Fitting a nanobody to the ribonuclease VapC

An arginine stood out on one helix of the target, the ribonuclease VapC from an Actinomycetes bacterium. Its side chain offered a binder both a positive tip and a long stem to lean against. Around it lay acidic residues and a hydrophobic patch that reached across to neighbouring helices. Every structure and binding effect described here was computed, and none was measured.

The target sequence: MLVLDTSVLVYASGADHPLREPAVRLLHDVVAARISATTTPEVLQEYAHVRARRRDRAGAFAQAERFAELLGPLTIVNTRDVLEGLRIWSQTSSLGAFDSVVAAVAISHGWEAVSSDRGFGSVAGLKWIDLAGY

The starting binder, a nanobody of 115 residues: QVQLVESGGGLVQAGGSLRLSCAASGFDLSDDLIYWYRQAPGKEREWVAAIWNLIDLIEYADSVKGRFTISRDNAKNTVYLQMNSLKPEDTAVYYCYVKSRGKYWGQGTQVTVSA

Numbering runs sequentially along each chain, not by an antibody scheme. At the start, the binder's second binding loop, CDR2, covered the hydrophobic patch, with Trp52 against the target's Arg66, Phe67 and Leu70. CDR1 lay by the target's Arg66 and Val31, and CDR3 by its Glu69. Each round edited the best design so far, called the reference, and was judged against it.

Given I55L/L57I, the edits of the first round, the model expected improved binding. In CDR2, the binder's Ile55 had touched the target's Ala12, Ser13 and Leu27, with a backbone hydrogen bond to Arg20. Leu55 kept Ala12 and Ser13 but exchanged the others for Phe67. Ile57 picked up the target's Leu27 while holding on to His28 and Val31. The binder's Asp56 also lost its salt bridge to Arg20, so better hydrophobic fit may have outweighed the polar losses. Neither edit could be credited alone, and both went into the reference.

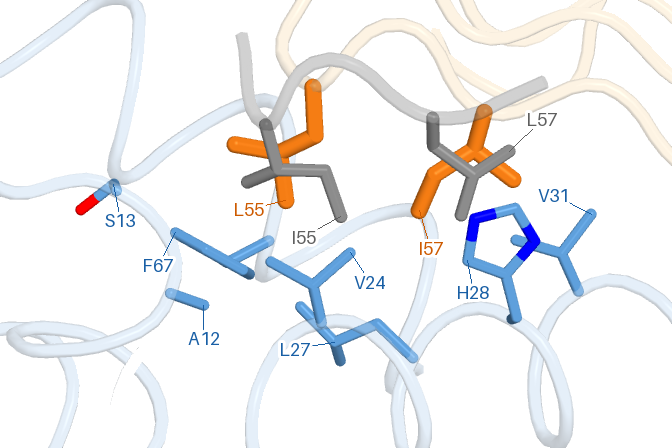
I55L/L57I, with old side chains in gray, new ones in orange and target residues in blue, including Ala12, Ser13, Leu27, His28, Val31 and Phe67. Throughout, dashed lines are the polar contacts of just the one model drawn; some don't hold up in repeat predictions, and the text doesn't count them.

With I57H, the complex was predicted to be far less stable. The binder's Ile57 had rested on the target's Leu27, His28 and Val31, whereas the histidine variant had no reliable placement on the target. A flat, polar ring was probably a poor substitute for a branched hydrocarbon on this largely oily surface.

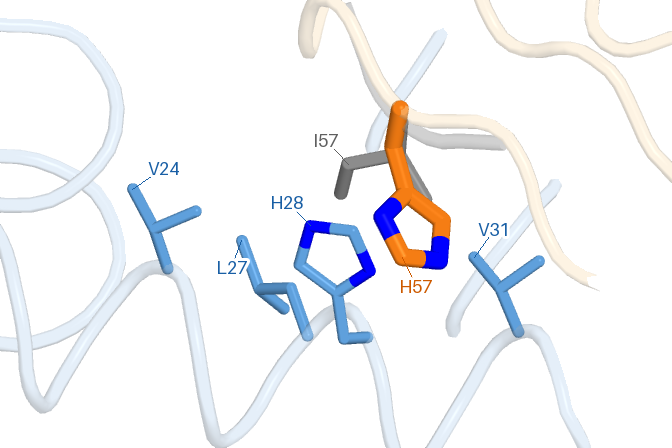
I57H laid onto the earlier design's pose, beside the target's Val24, Leu27, His28 and Val31.

When D31Y was introduced, predicted binding declined. The binder's Asp31, in CDR1, had only grazed the target's Arg66. Tyrosine leaned on that arginine and added a backbone hydrogen bond, so the contacts did not explain the decline. Isoleucine and aspartate stayed at positions 57 and 31.

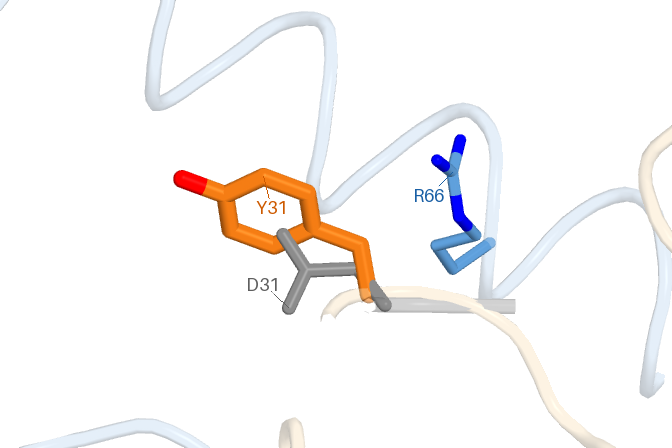
D31Y next to the target's Arg66.

The computed effect of L33K was strongly unfavorable. In this reference, the binder's Leu33 in CDR1 only brushed the target's Val31 and Leu70, yet with lysine the model could not settle on a bound arrangement. A likely reason was the cost of putting a charge among hydrophobic side chains, where water could not easily reach it.

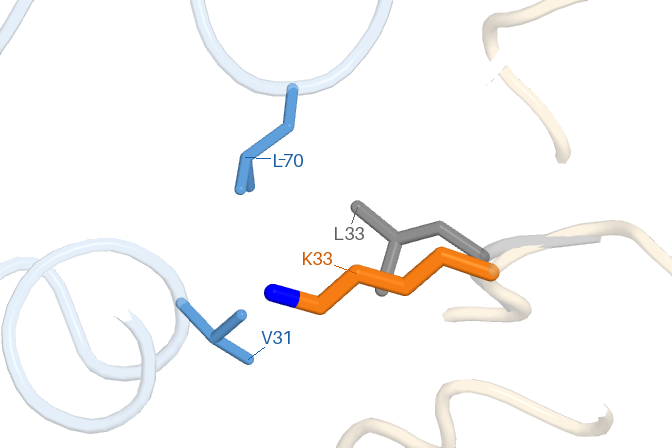
L33K laid onto the earlier design's pose, near the target's Val31 and Leu70.

Given L54F, the model expected stronger binding. The binder's Leu54, in CDR2, had lain against the target's Gln63 and Arg66. Phenylalanine kept both and also reached Phe67. A broad aromatic face can lie along an arginine and meet another ring, which plausibly suited this spot. The edit joined the reference.

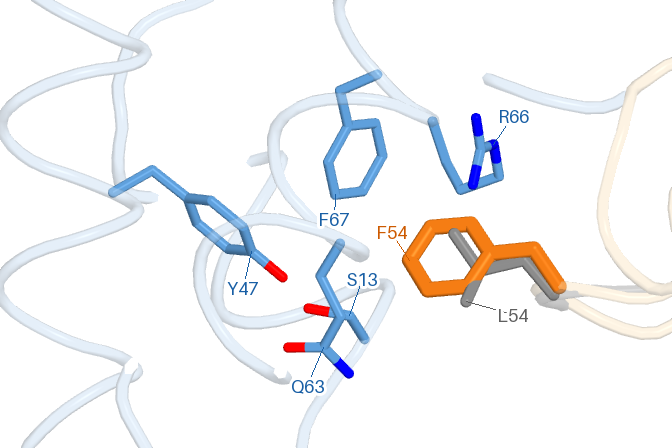
L54F among the target's Ser13, Tyr47, Gln63, Arg66 and Phe67.

With D31E, the modelled complex became less stable. Glutamate formed a backbone hydrogen bond with the target's Arg66, which the binder's Asp31 had hardly touched, but the binder's Ser100 lost its packing against Glu69. Tyrosine had gained a similar bond and also fared worse, hinting that this position had little use for a larger side chain.

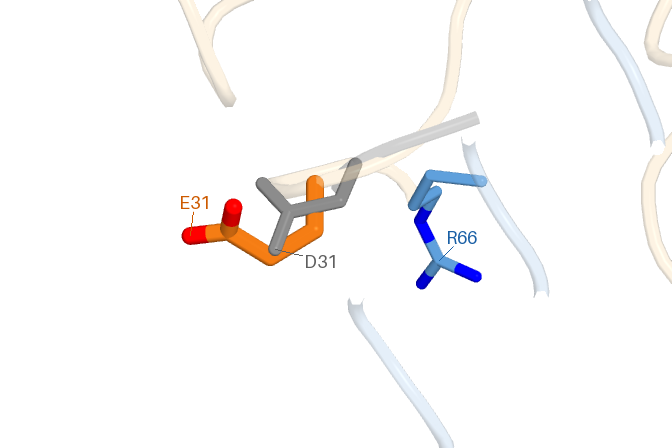
D31E beside the target's Arg66.

When D32L went in, predicted binding improved. The binder's Asp32, in CDR1, had formed a salt bridge with the target's Arg66, but it also sat near the negative Glu69. Leucine removed both the attraction and the repulsion and rested against the arginine. Elsewhere, the binder's Arg101 went from an uneasy closeness with Arg66 to a salt bridge with the target's Glu65, while Leu33 gained packing on the target's Val31 and Phe54 on Ser13. The aspartate's charge seemed to have cost more than it earned, and Leu32 was carried forward.

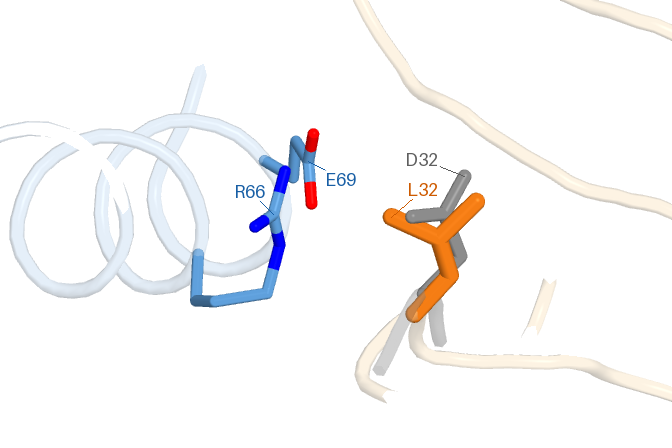
D32L with the target's Arg66 and Glu69.

R101P had an unfavorable computed effect. The binder's Arg101, in CDR3, had paired with the target's Glu65, while proline made only glancing contact with Glu69. The binder's Lys99 gained a hydrogen bond to the backbone of Leu70, but Tyr35, Phe54 and Ile57 each lost some packing. Losses so far from the edit suggested that proline's rigid backbone had shifted how the binder sat. Arginine stayed.

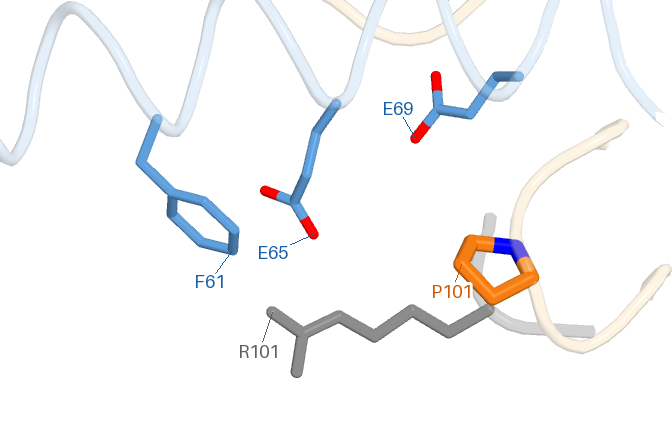
R101P near the target's Phe61, Glu65 and Glu69.

Given L32K, the model expected roughly unaltered binding. The binder's Lys32 replaced leucine's packing with a salt bridge to the target's Glu69, while bringing a positive charge close to Arg66, and the binder's Ser100 lost its packing on Glu69. This mirrored the original aspartate, though with a better predicted result. Leucine and lysine both offer a longer hydrocarbon stretch and no negative charge, and either feature may have mattered. Leucine remained in the reference.

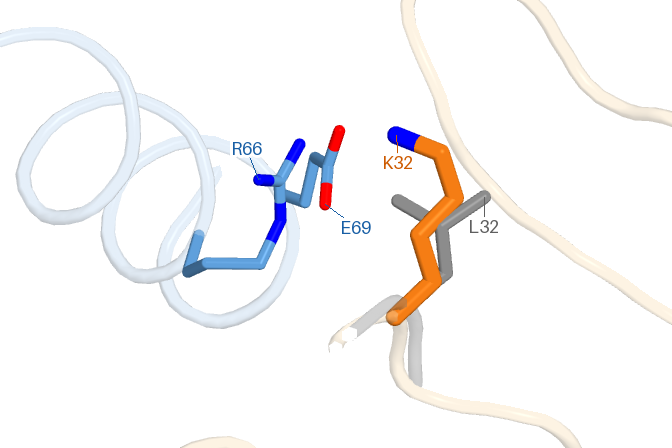
L32K with the target's Arg66 and Glu69.

With I57P, the complex was predicted to be much less stable. The binder's Ile57 by now touched the target's Val24 as well as Leu27, His28 and Val31, and the proline variant yielded no trustworthy pose. Proline has less reach and lacks a backbone hydrogen bond donor, so it may have spoiled both the packing and the shape of CDR2.

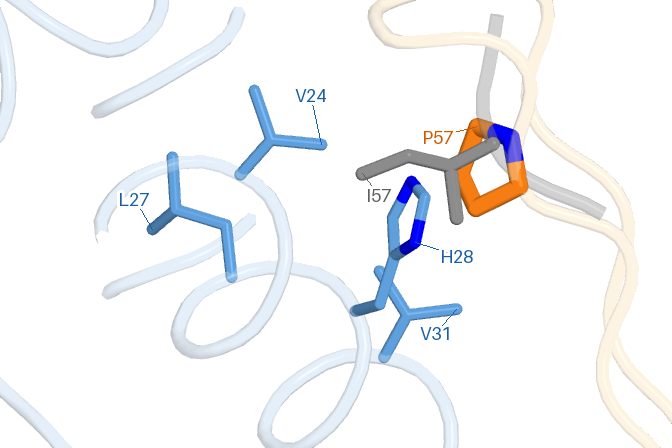
I57P laid onto the earlier design's pose, by the target's Val24, Leu27, His28 and Val31.

When I58V was introduced, predicted binding held about steady. Isoleucine and valine at this CDR2 position both just skimmed the target's His28. The binder's Lys99 gained a hydrogen bond to the backbone of Glu69, while Tyr35 and Ser100 lost packing. Despite following Ile57 in the chain, this side chain appeared to contribute little, and the edit was not kept.

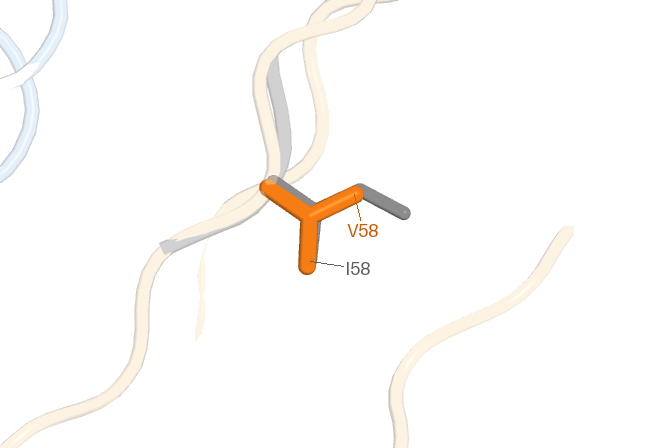
I58V, with no target residue close enough to be drawn.

The computed effect of Y35Q was close to nil. The binder's Tyr35, in CDR1, had pressed against the target's Val31 and hydrogen bonded to its backbone. Glutamine made no lasting contact, and the binder's Leu33 and Phe54 also lost some packing. The contacts did not explain why this cost so little. Tyrosine stayed, though it looked dispensable.

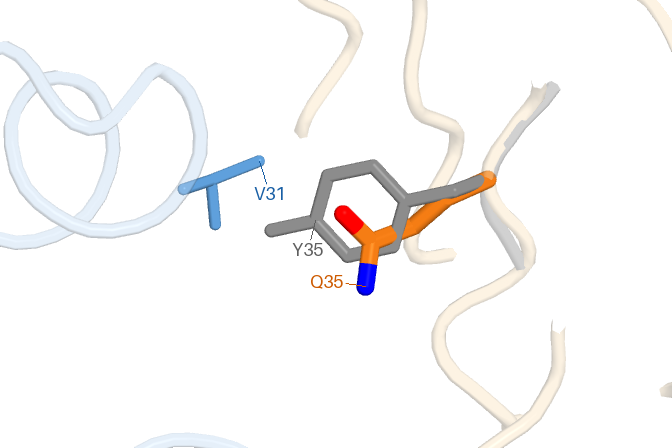
Y35Q beside the target's Val31.

Given D31E/F54L, the model expected diminished binding. The binder's Glu31 grazed the target's Arg66 much as aspartate had. Leu54 kept only Arg66, giving up the phenylalanine's contacts with Ser13, Gln63 and Phe67, and the binder's Tyr35, Trp52 and Ser100 lost packing too. This round could not divide the blame, but earlier single edits had favored both aspartate over glutamate and phenylalanine over leucine.

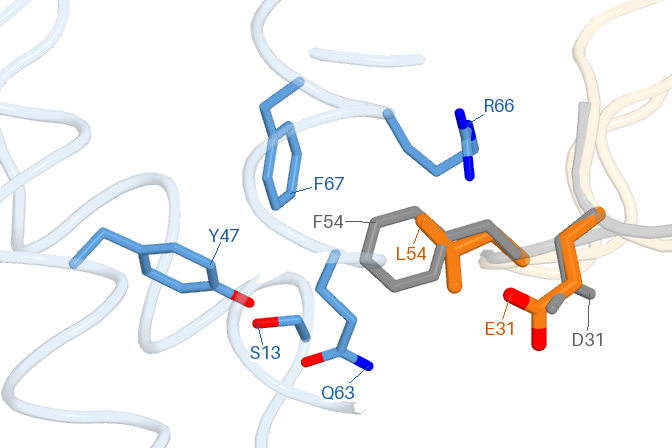
D31E/F54L, with the target's Ser13, Tyr47, Gln63, Arg66 and Phe67.

With D31N, the modelled complex was about as stable as before. Asparagine barely reached the target's Arg66, like the binder's aspartate before it, and Phe54 lost its contact with Ser13. Since this neutral residue of similar size was tolerated while tyrosine and glutamate were not, size appeared to matter more than charge here. The reference was unchanged.

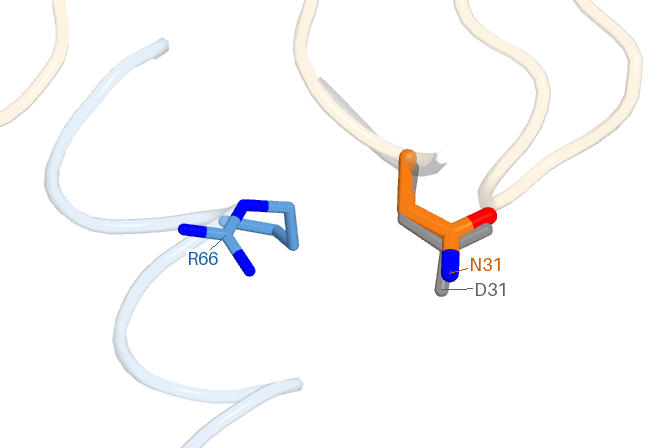
D31N next to the target's Arg66.

When F54I was introduced, predicted binding declined. The binder's Ile54 held on to the target's Arg66 but lost Ser13, Gln63 and Phe67, and the nearby Trp52, Leu55 and Ile57 also shed packing. Like leucine, isoleucine was hydrophobic but apparently lacked the breadth to span this part of the site. Phenylalanine stayed.

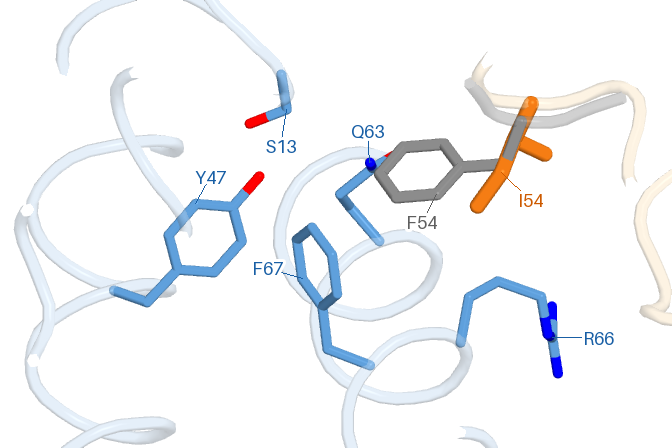
F54I among the target's Ser13, Tyr47, Gln63, Arg66 and Phe67.

R101T had essentially no computed effect on binding. Threonine gave up the salt bridge between the binder's Arg101 and the target's Glu65 and only brushed Glu69. The binder's Lys99 traded a hydrogen bond to the backbone of Gly72 for packing on Leu70, while Trp52 and Phe54 lost some contact. The salt bridge thus seemed optional, which pointed to backbone constraint as the likelier trouble with proline. The edit was not kept.

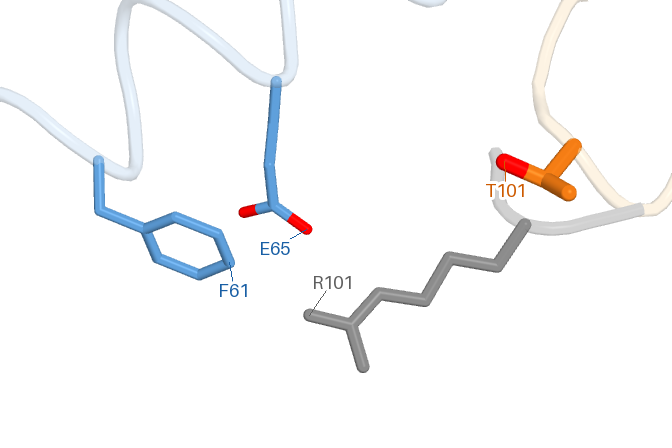
R101T near the target's Phe61 and Glu65.

The best design overall was the reference from round seven, carrying D32L/L54F/I55L/L57I. It was predicted to bind far better than the starting nanobody, with a confidently modelled interface.

Its sequence: QVQLVESGGGLVQAGGSLRLSCAASGFDLSDLLIYWYRQAPGKEREWVAAIWNFLDIIEYADSVKGRFTISRDNAKNTVYLQMNSLKPEDTAVYYCYVKSRGKYWGQGTQVTVSA

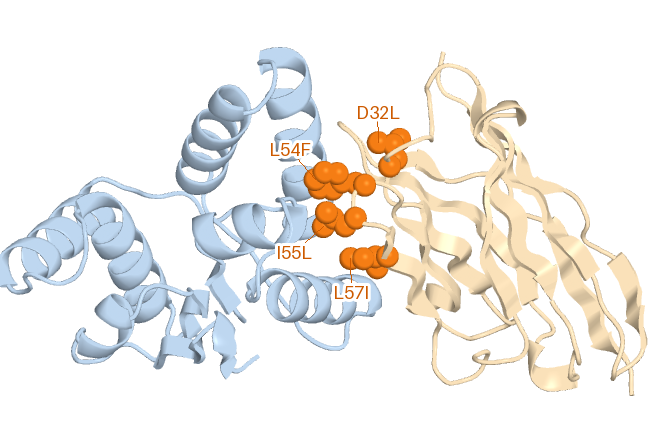
The whole final complex, with the target in pale blue, the binder in pale orange and the side chains that differ from the start as orange spheres.

For this target, the predictions favored a hydrophobic CDR2 as the core of the interface. Binder position 54 did best with an aromatic ring spanning the target's Ser13, Gln63, Arg66 and Phe67. Position 57 suited a branched hydrocarbon against Val24, Leu27, His28 and Val31, with Leu55 alongside on Ala12, Ser13 and Phe67. The binder's Trp52 lay across the middle of the patch, and its Glu59 met the target's His28 and Arg34, though neither was varied.

Around that core, the predictions favored leucine or lysine over aspartate at binder position 32, a small aspartate or asparagine at 31, and leucine over lysine at 33. Positions 35, 58 and 101 each tolerated a substitution. They argued most strongly against histidine or proline at 57 and lysine at 33, and also against leucine or isoleucine at 54, larger residues at 31 and proline at 101. In these models, the target's Arg66 was better met by hydrophobic packing than by an aspartate that also had to sit beside Glu69.